Side-chain replacements in an antibody against a DUF433 protein

The binder covered a surface of helices and connecting loops on a DUF433 domain-containing protein from Flavobacterium, where glutamates lay beside glutamines and hydrophobic side chains. All structures and outcomes here came from a prediction model, and none was measured experimentally.

Target sequence: MEFIEINPKIMIGKPVIKGTRITVEQIISMLAQGISIDEILEEYKGLTKPEVLACLQYAEKILEKTTTLDLDKIAS

Starting antibody Fv: VH: EVQLVESGGGLVQPKGSLKLSCAASGFELSDLQMNWVRQAPGKGLEWVARIFRKDYGDVTYYADSVKDRFTISRDDSQSMLYLQMNNLKTEDTAMYYCVRSLHRYWGQGTSVTVSS VL: DIQMTQSPASLSASVGETVTITCRASGNIKGMLAWFQQKQGKSPQLLVYNANNLADGVPSRFSGSGSGTQYSLKINSLQPEDFGSYYCQHRSLSSVTFGGGTKLEIK

The predicted pose of the binder on its target:
């Protein structure tokens, strides 16, 4: 995943923005608190918009896999 | 440069009212979440109220201690944040800070004393 | 609401010593914790955001750590300018909670 890395030595293997210790979960939590992408970029020096958007893209792919698994529950 | 300047503090009697102002410069006020935080003399920090950025619908939240007595608002054309304080109590005596977004930028504060 | 329990309430230490201040949250806050320094008569200043990221301009002798419900601020090699009060903070959608504060006095 571009801009995202998983390294067991960084944040106990949680997905982070590459080159930082900022987790995808933390970015999603800030956005869920009503903090805009522009606010994140202005307040946290060193982040770029593509990096923040990559966190959303990562979350989207997780949700896509979960939805796929739920289709297997259709009985007949 | 980002500047936040509070004003409007003073001495007020219990059950009275006071309106605090925060003049913002160096950024577009409507683009950011804004907060009020207070500190009673010799005590710790206490969050008071939040208003979300304009395009999120100006949603507001309040600490339980001030809910239904205080109102946070803003006038984006004048770059002003406000805190209307009604039915004041002695427990509201504090320094009041205007605080931007993720709390990196704080004003210098304005003092409110609620006393008989 | 999440409650933040900060300890110790006060602390005395000598220049050059290392100190640690802790915050415990009543529930998992997933690293959404900041640390602030407040010098007497001044506004608070951000030191650490998201548990372990130093704010711009903060000396490297400060560090934050922790996860889940337990968080710490460590100050290595104390300097005279480090005395003052320290607060942890958690932010959620509907509220902001500060710890009770730690007053750091330098001998």

Numbering runs sequentially along each chain. Each variant was compared with the parent sequence, the best design up to that point.

Heavy-chain F52L+R53Y with light-chain N50K ranked far worse. In CDR-H2, F52 had rested against target Q33 and G34, and R53 had hydrogen-bonded to target S36. N50, in CDR-L2, had only grazed the target. The variant could not be placed reliably, so its contacts were unknown.

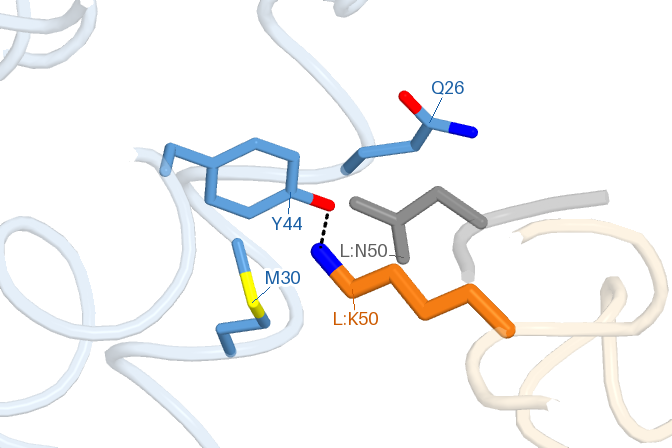
Light-chain N50K near target Q26, M30 and Y44, with the old side chain gray, the new one orange and target residues blue. The close-ups each come from a single predicted structure, whose polar contacts are dashed; some don't hold up in repeat predictions, and the text doesn't count them.

Heavy-chain S101T with light-chain Y49F+N50K was much less likely to bind, by the model. S101, in CDR-H3, had hydrogen-bonded to target E39, and framework Y49 had leaned on target Y44. Threonine kept a hydroxyl but added a branch, while phenylalanine dropped a hydroxyl. No dependable structure showed which mattered.

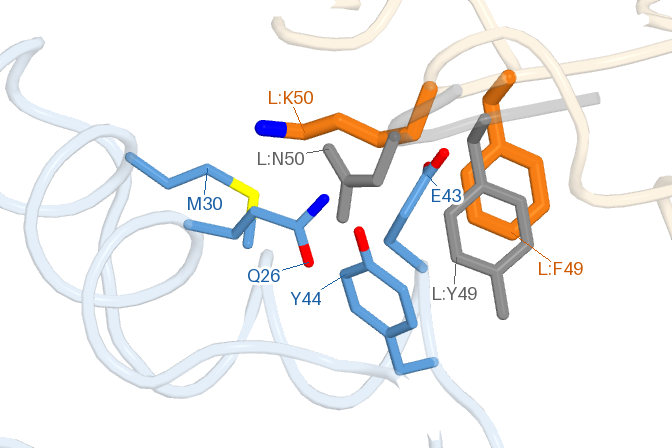
Light-chain Y49F+N50K beside target Q26, M30, E43 and Y44.

Heavy-chain S101Y+R104N with light-chain N52Y came out behind in the prediction, its position uncertain. R104, in CDR-H3, had formed a salt bridge with target E43, which neutral asparagine could not do. Tyrosine also added bulk at S101 and at the peripheral CDR-L2 position N52.

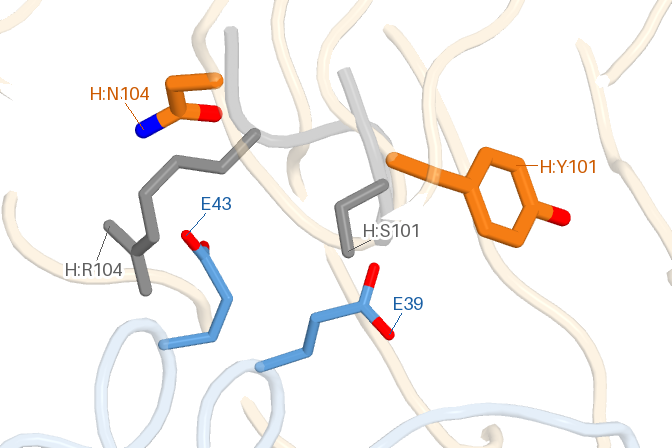
Heavy-chain S101Y+R104N with target E39 and E43.

Heavy-chain R100I with light-chain N50G+L93E ranked worse and gave no trustworthy complex. R100, in CDR-H3, had paired with target E42, and L93, in CDR-L3, had touched target Q33. Removing a positive charge and adding a negative one probably suited this acidic surface poorly.

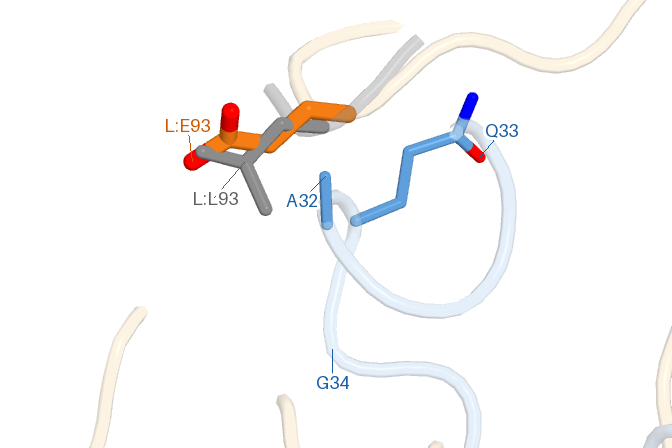
Light-chain L93E near target A32, Q33 and G34.

Heavy-chain D31L+F52L+R100Y was predicted to bind more weakly, with no settled placement. D31, in CDR-H1, had merely brushed target E39. The likelier costs were the F52 ring over target Q33 and G34 and the R100 charge facing target E42.

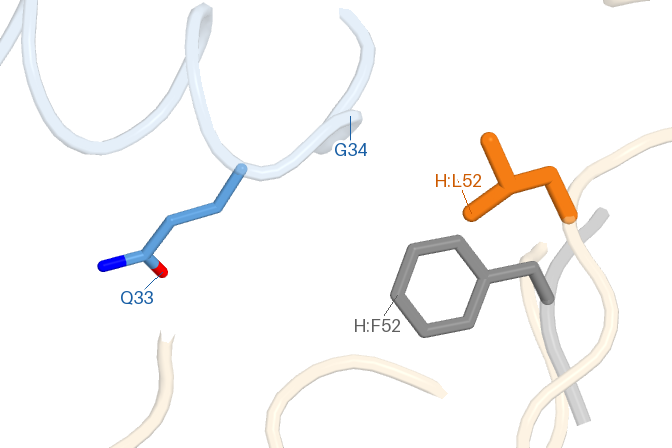
Heavy-chain F52L beside target Q33 and G34.

Heavy-chain Q33Y+L102H with light-chain L93Q fell far behind in the prediction and could not be positioned reliably. Heavy-chain Q33, in CDR-H1, had made a backbone hydrogen bond with target E39. L102, in CDR-H3, had nestled against target I35 and E43, where polar histidine may have fitted less well.

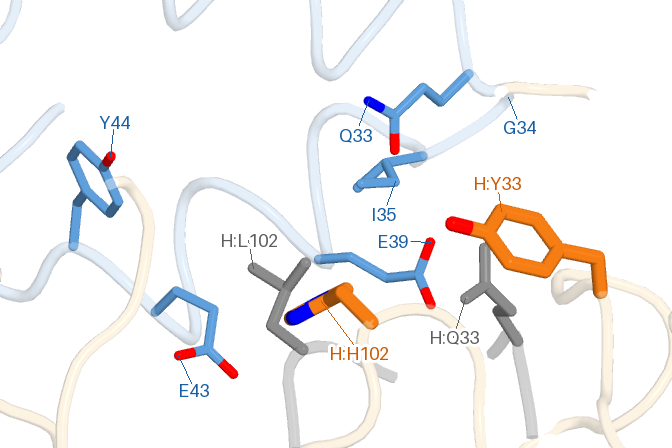
Heavy-chain Q33Y+L102H with target Q33, G34, I35, E39, E43 and Y44.

Heavy-chain L32H+Y56W with light-chain N52F came out ahead in the prediction and became the parent sequence. In CDR-H1, H32 kept leucine's contact with target E39 and added a hydrogen bond to target E42. F52 lay against target M11 and R21, which asparagine had scarcely reached. W56, in CDR-H2, covered target G34 as tyrosine had. Elsewhere, heavy-chain R53 gained a salt bridge to target E39, and heavy-chain L102 and Y105 made new contacts with target E43. The histidine and phenylalanine both offered plausible explanations, but neither was tested alone.

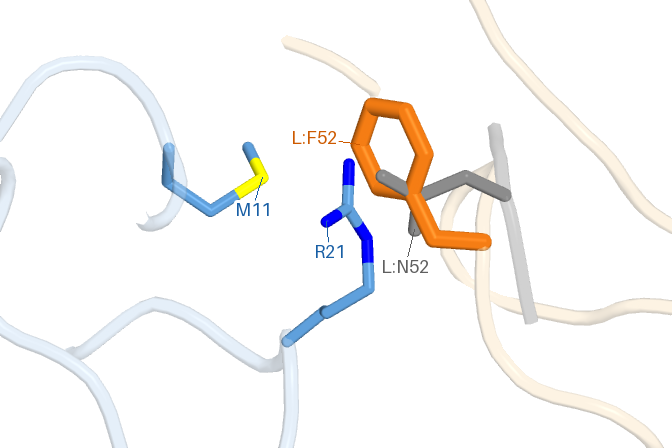
Light-chain N52F beside target M11 and R21.

Heavy-chain S101F+Y105A with light-chain L93V was less likely to bind, by the model. F101 lost serine's hydrogen bond to target E39 and found no lasting contact, while A105, in CDR-H3, no longer reached target E43. Heavy-chain L102 also lost its backbone bond to that glutamate. V93 still touched target Q33, so the cost probably arose in the heavy chain.

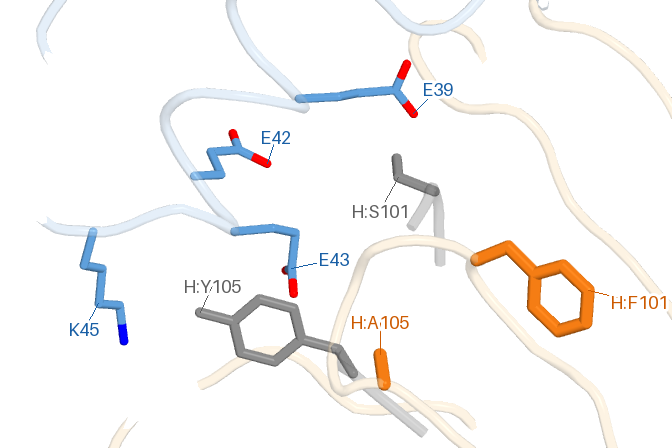
Heavy-chain S101F+Y105A near target E39, E42, E43 and K45.

Heavy-chain R53Q+R104L with light-chain R91K ranked much worse. Q53 kept a hydrogen bond to the backbone of target G34 but lost the salt bridge to target E39. L104 touched target E43 without arginine's hydrogen bonds. In CDR-L3, K91 traded a bond to target Y44 for a backbone bond to target Q33. Heavy-chain H32 also switched its bond from target E42 to E39. The arginines had apparently supported a wider polar network.

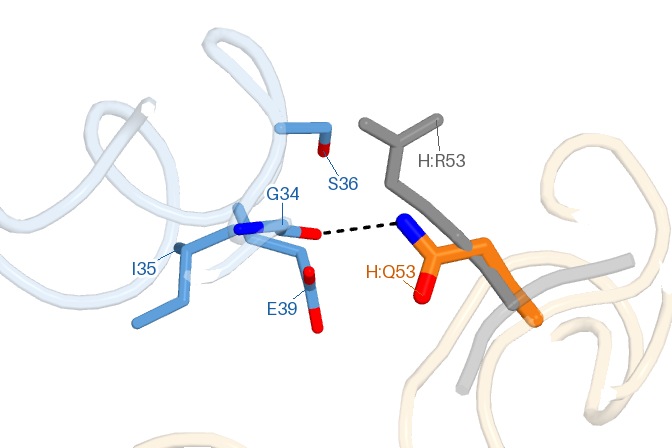
Heavy-chain R53Q with target G34, I35, S36 and E39.

Heavy-chain R53E+L102N with light-chain L93Y was predicted to bind far more weakly and had no credible placement. Glutamate would be expected to repel target E39, formerly the partner of R53. Asparagine offered little nonpolar surface to target I35, I40 and Y44, which had surrounded L102.

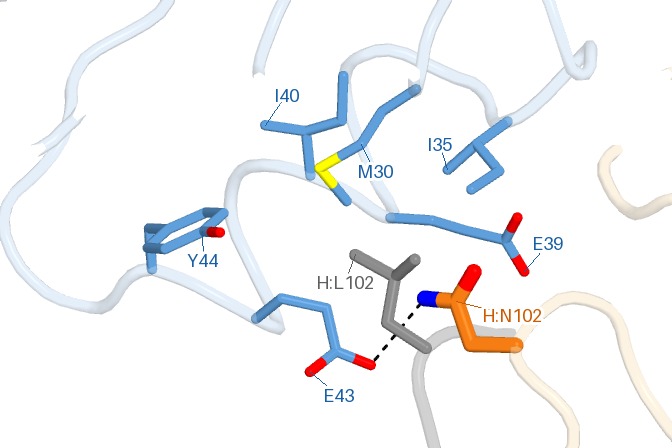
Heavy-chain L102N among target M30, I35, E39, I40, E43 and Y44.

Light-chain N50T+S92P+L93G ranked better, and all three replacements passed into the parent sequence. T50 stayed against target Q26 but lost a backbone hydrogen bond to it, while light-chain K30 gained one. In CDR-L3, P92 and G93 only skimmed target Q33, so leucine's contact proved dispensable. Proline and glycine may have reshaped the loop, but the contacts did not explain the gain.

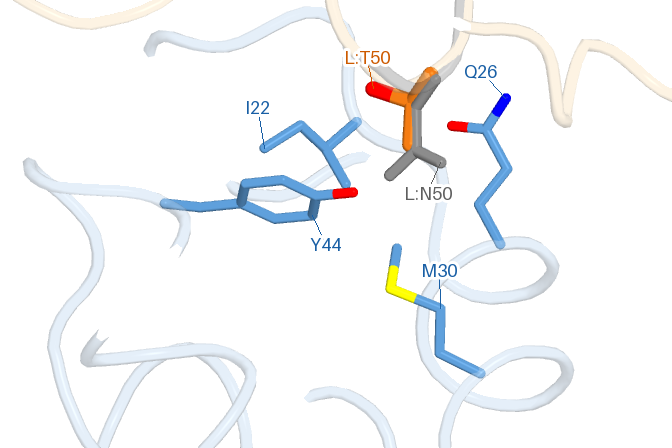
Light-chain N50T near target I22, Q26, M30 and Y44.

Heavy-chain D31E with light-chain N53R was far less likely to bind, by the model, and its position was unresolved. D31 had lain at the fringe of target S36 and E39. N53, in CDR-L2, had touched target I22 and hydrogen-bonded to the backbone of target R21. Arginine may have been too long there, or repelled by R21.

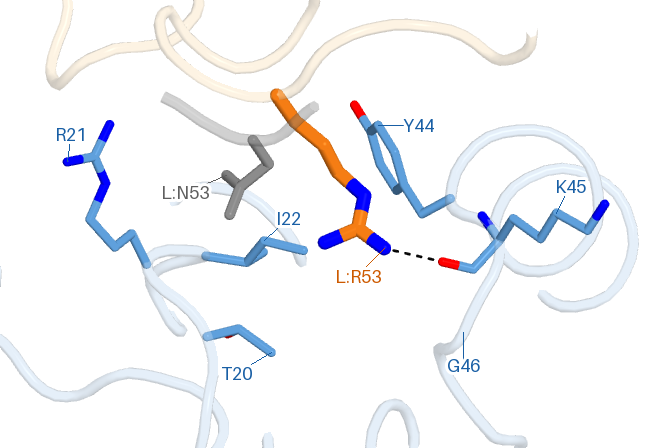
Light-chain N53R near target R21, I22, Y44 and K45.

Heavy-chain S101Y with light-chain Y49F+F52Q came out well behind in the prediction, without a reliable structure. The variant gave up the small serine at target E39, the hydroxyl of Y49 near target I22 and Y44, and the ring against target M11 and R21. Any of these could have contributed.

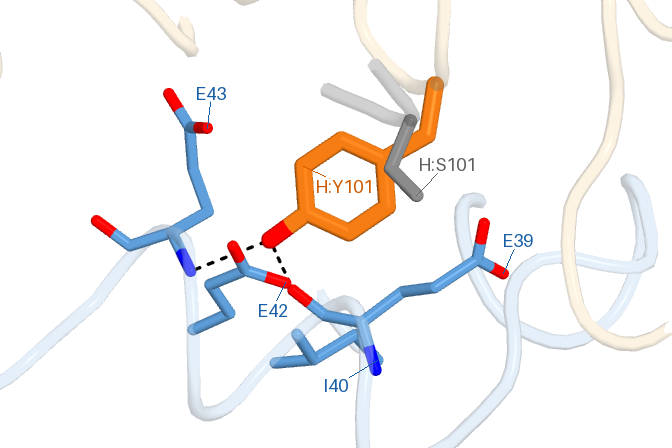
Heavy-chain S101Y beside target E39, I40, E42 and E43.

Heavy-chain W56Y with light-chain P92T was predicted to bind more tightly and became the parent sequence. The restored tyrosine covered target G34 but gave up tryptophan's contact with target Q33, and T92 remained marginal. Heavy-chain Q33 gained a bond to the backbone of target Q33, heavy-chain L102 reached target M30, and heavy-chain R53 moved a hydrogen bond from target G34 to S36. The benefit may therefore have been indirect.

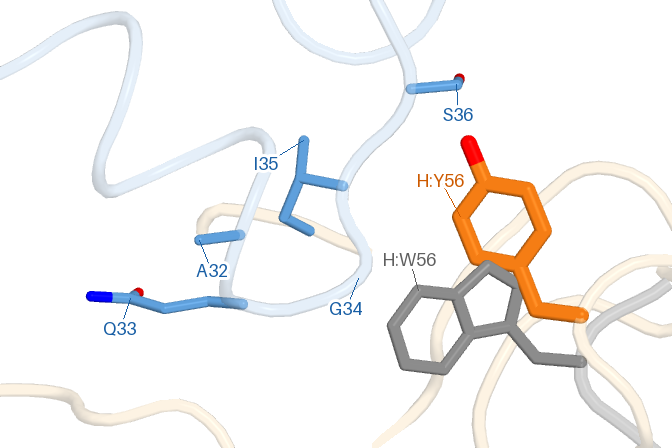
Heavy-chain W56Y near target Q33, G34, I35 and S36.

Heavy-chain R100Y with light-chain N53D ranked far worse, and the model could not place it confidently. R100 had bridged target E42 and E43, a role tyrosine could not fill. N53 had rested on target R21 and I22, and an acid near that arginine did not rescue the variant.

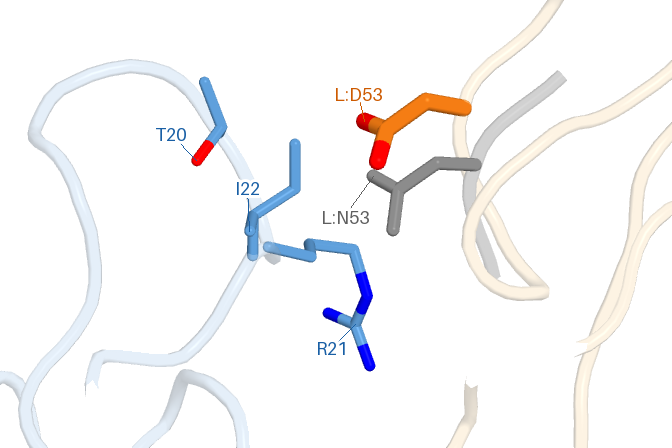
Light-chain N53D beside target T20, R21 and I22.

The best design carried heavy-chain L32H and light-chain N50T+N52F+S92T+L93G. It ranked far better than the start, although its predicted interface was only moderately confident.

Final sequence: VH: EVQLVESGGGLVQPKGSLKLSCAASGFELSDHQMNWVRQAPGKGLEWVARIFRKDYGDVTYYADSVKDRFTISRDDSQSMLYLQMNNLKTEDTAMYYCVRSLHRYWGQGTSVTVSS VL: DIQMTQSPASLSASVGETVTITCRASGNIKGMLAWFQQKQGKSPQLLVYTAFNLADGVPSRFSGSGSGTQYSLKINSLQPEDFGSYYCQHRTGSSVTFGGGTKLEIK

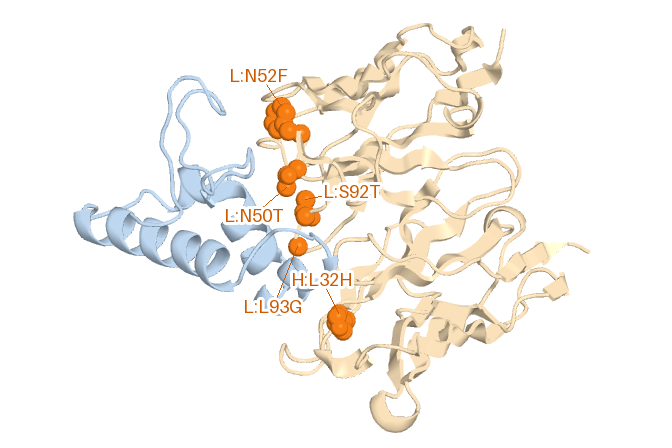
The final complex, with the target pale blue, the binder pale orange and side chains that differ from the start as orange spheres.

The predictions favored meeting target E39, E42 and E43 with arginines at heavy-chain 53, 100 and 104, supported by histidine at 32 and a small serine at 101. They favored leucine at heavy-chain 102 against target M30, I35, I40 and Y44. Aromatic rings suited heavy-chain 52 and 56 over target G34, light-chain 49 against target Y44, and light-chain 52 against target M11 and R21. Small residues served at light-chain 50 and 93, with threonine and glycine preferred respectively.

Variants came out behind when they removed those arginines, enlarged heavy-chain S101, made heavy-chain L102 polar or put either charge at light-chain N53. Because replacements always came in groups, these preferences remain inferences about individual positions.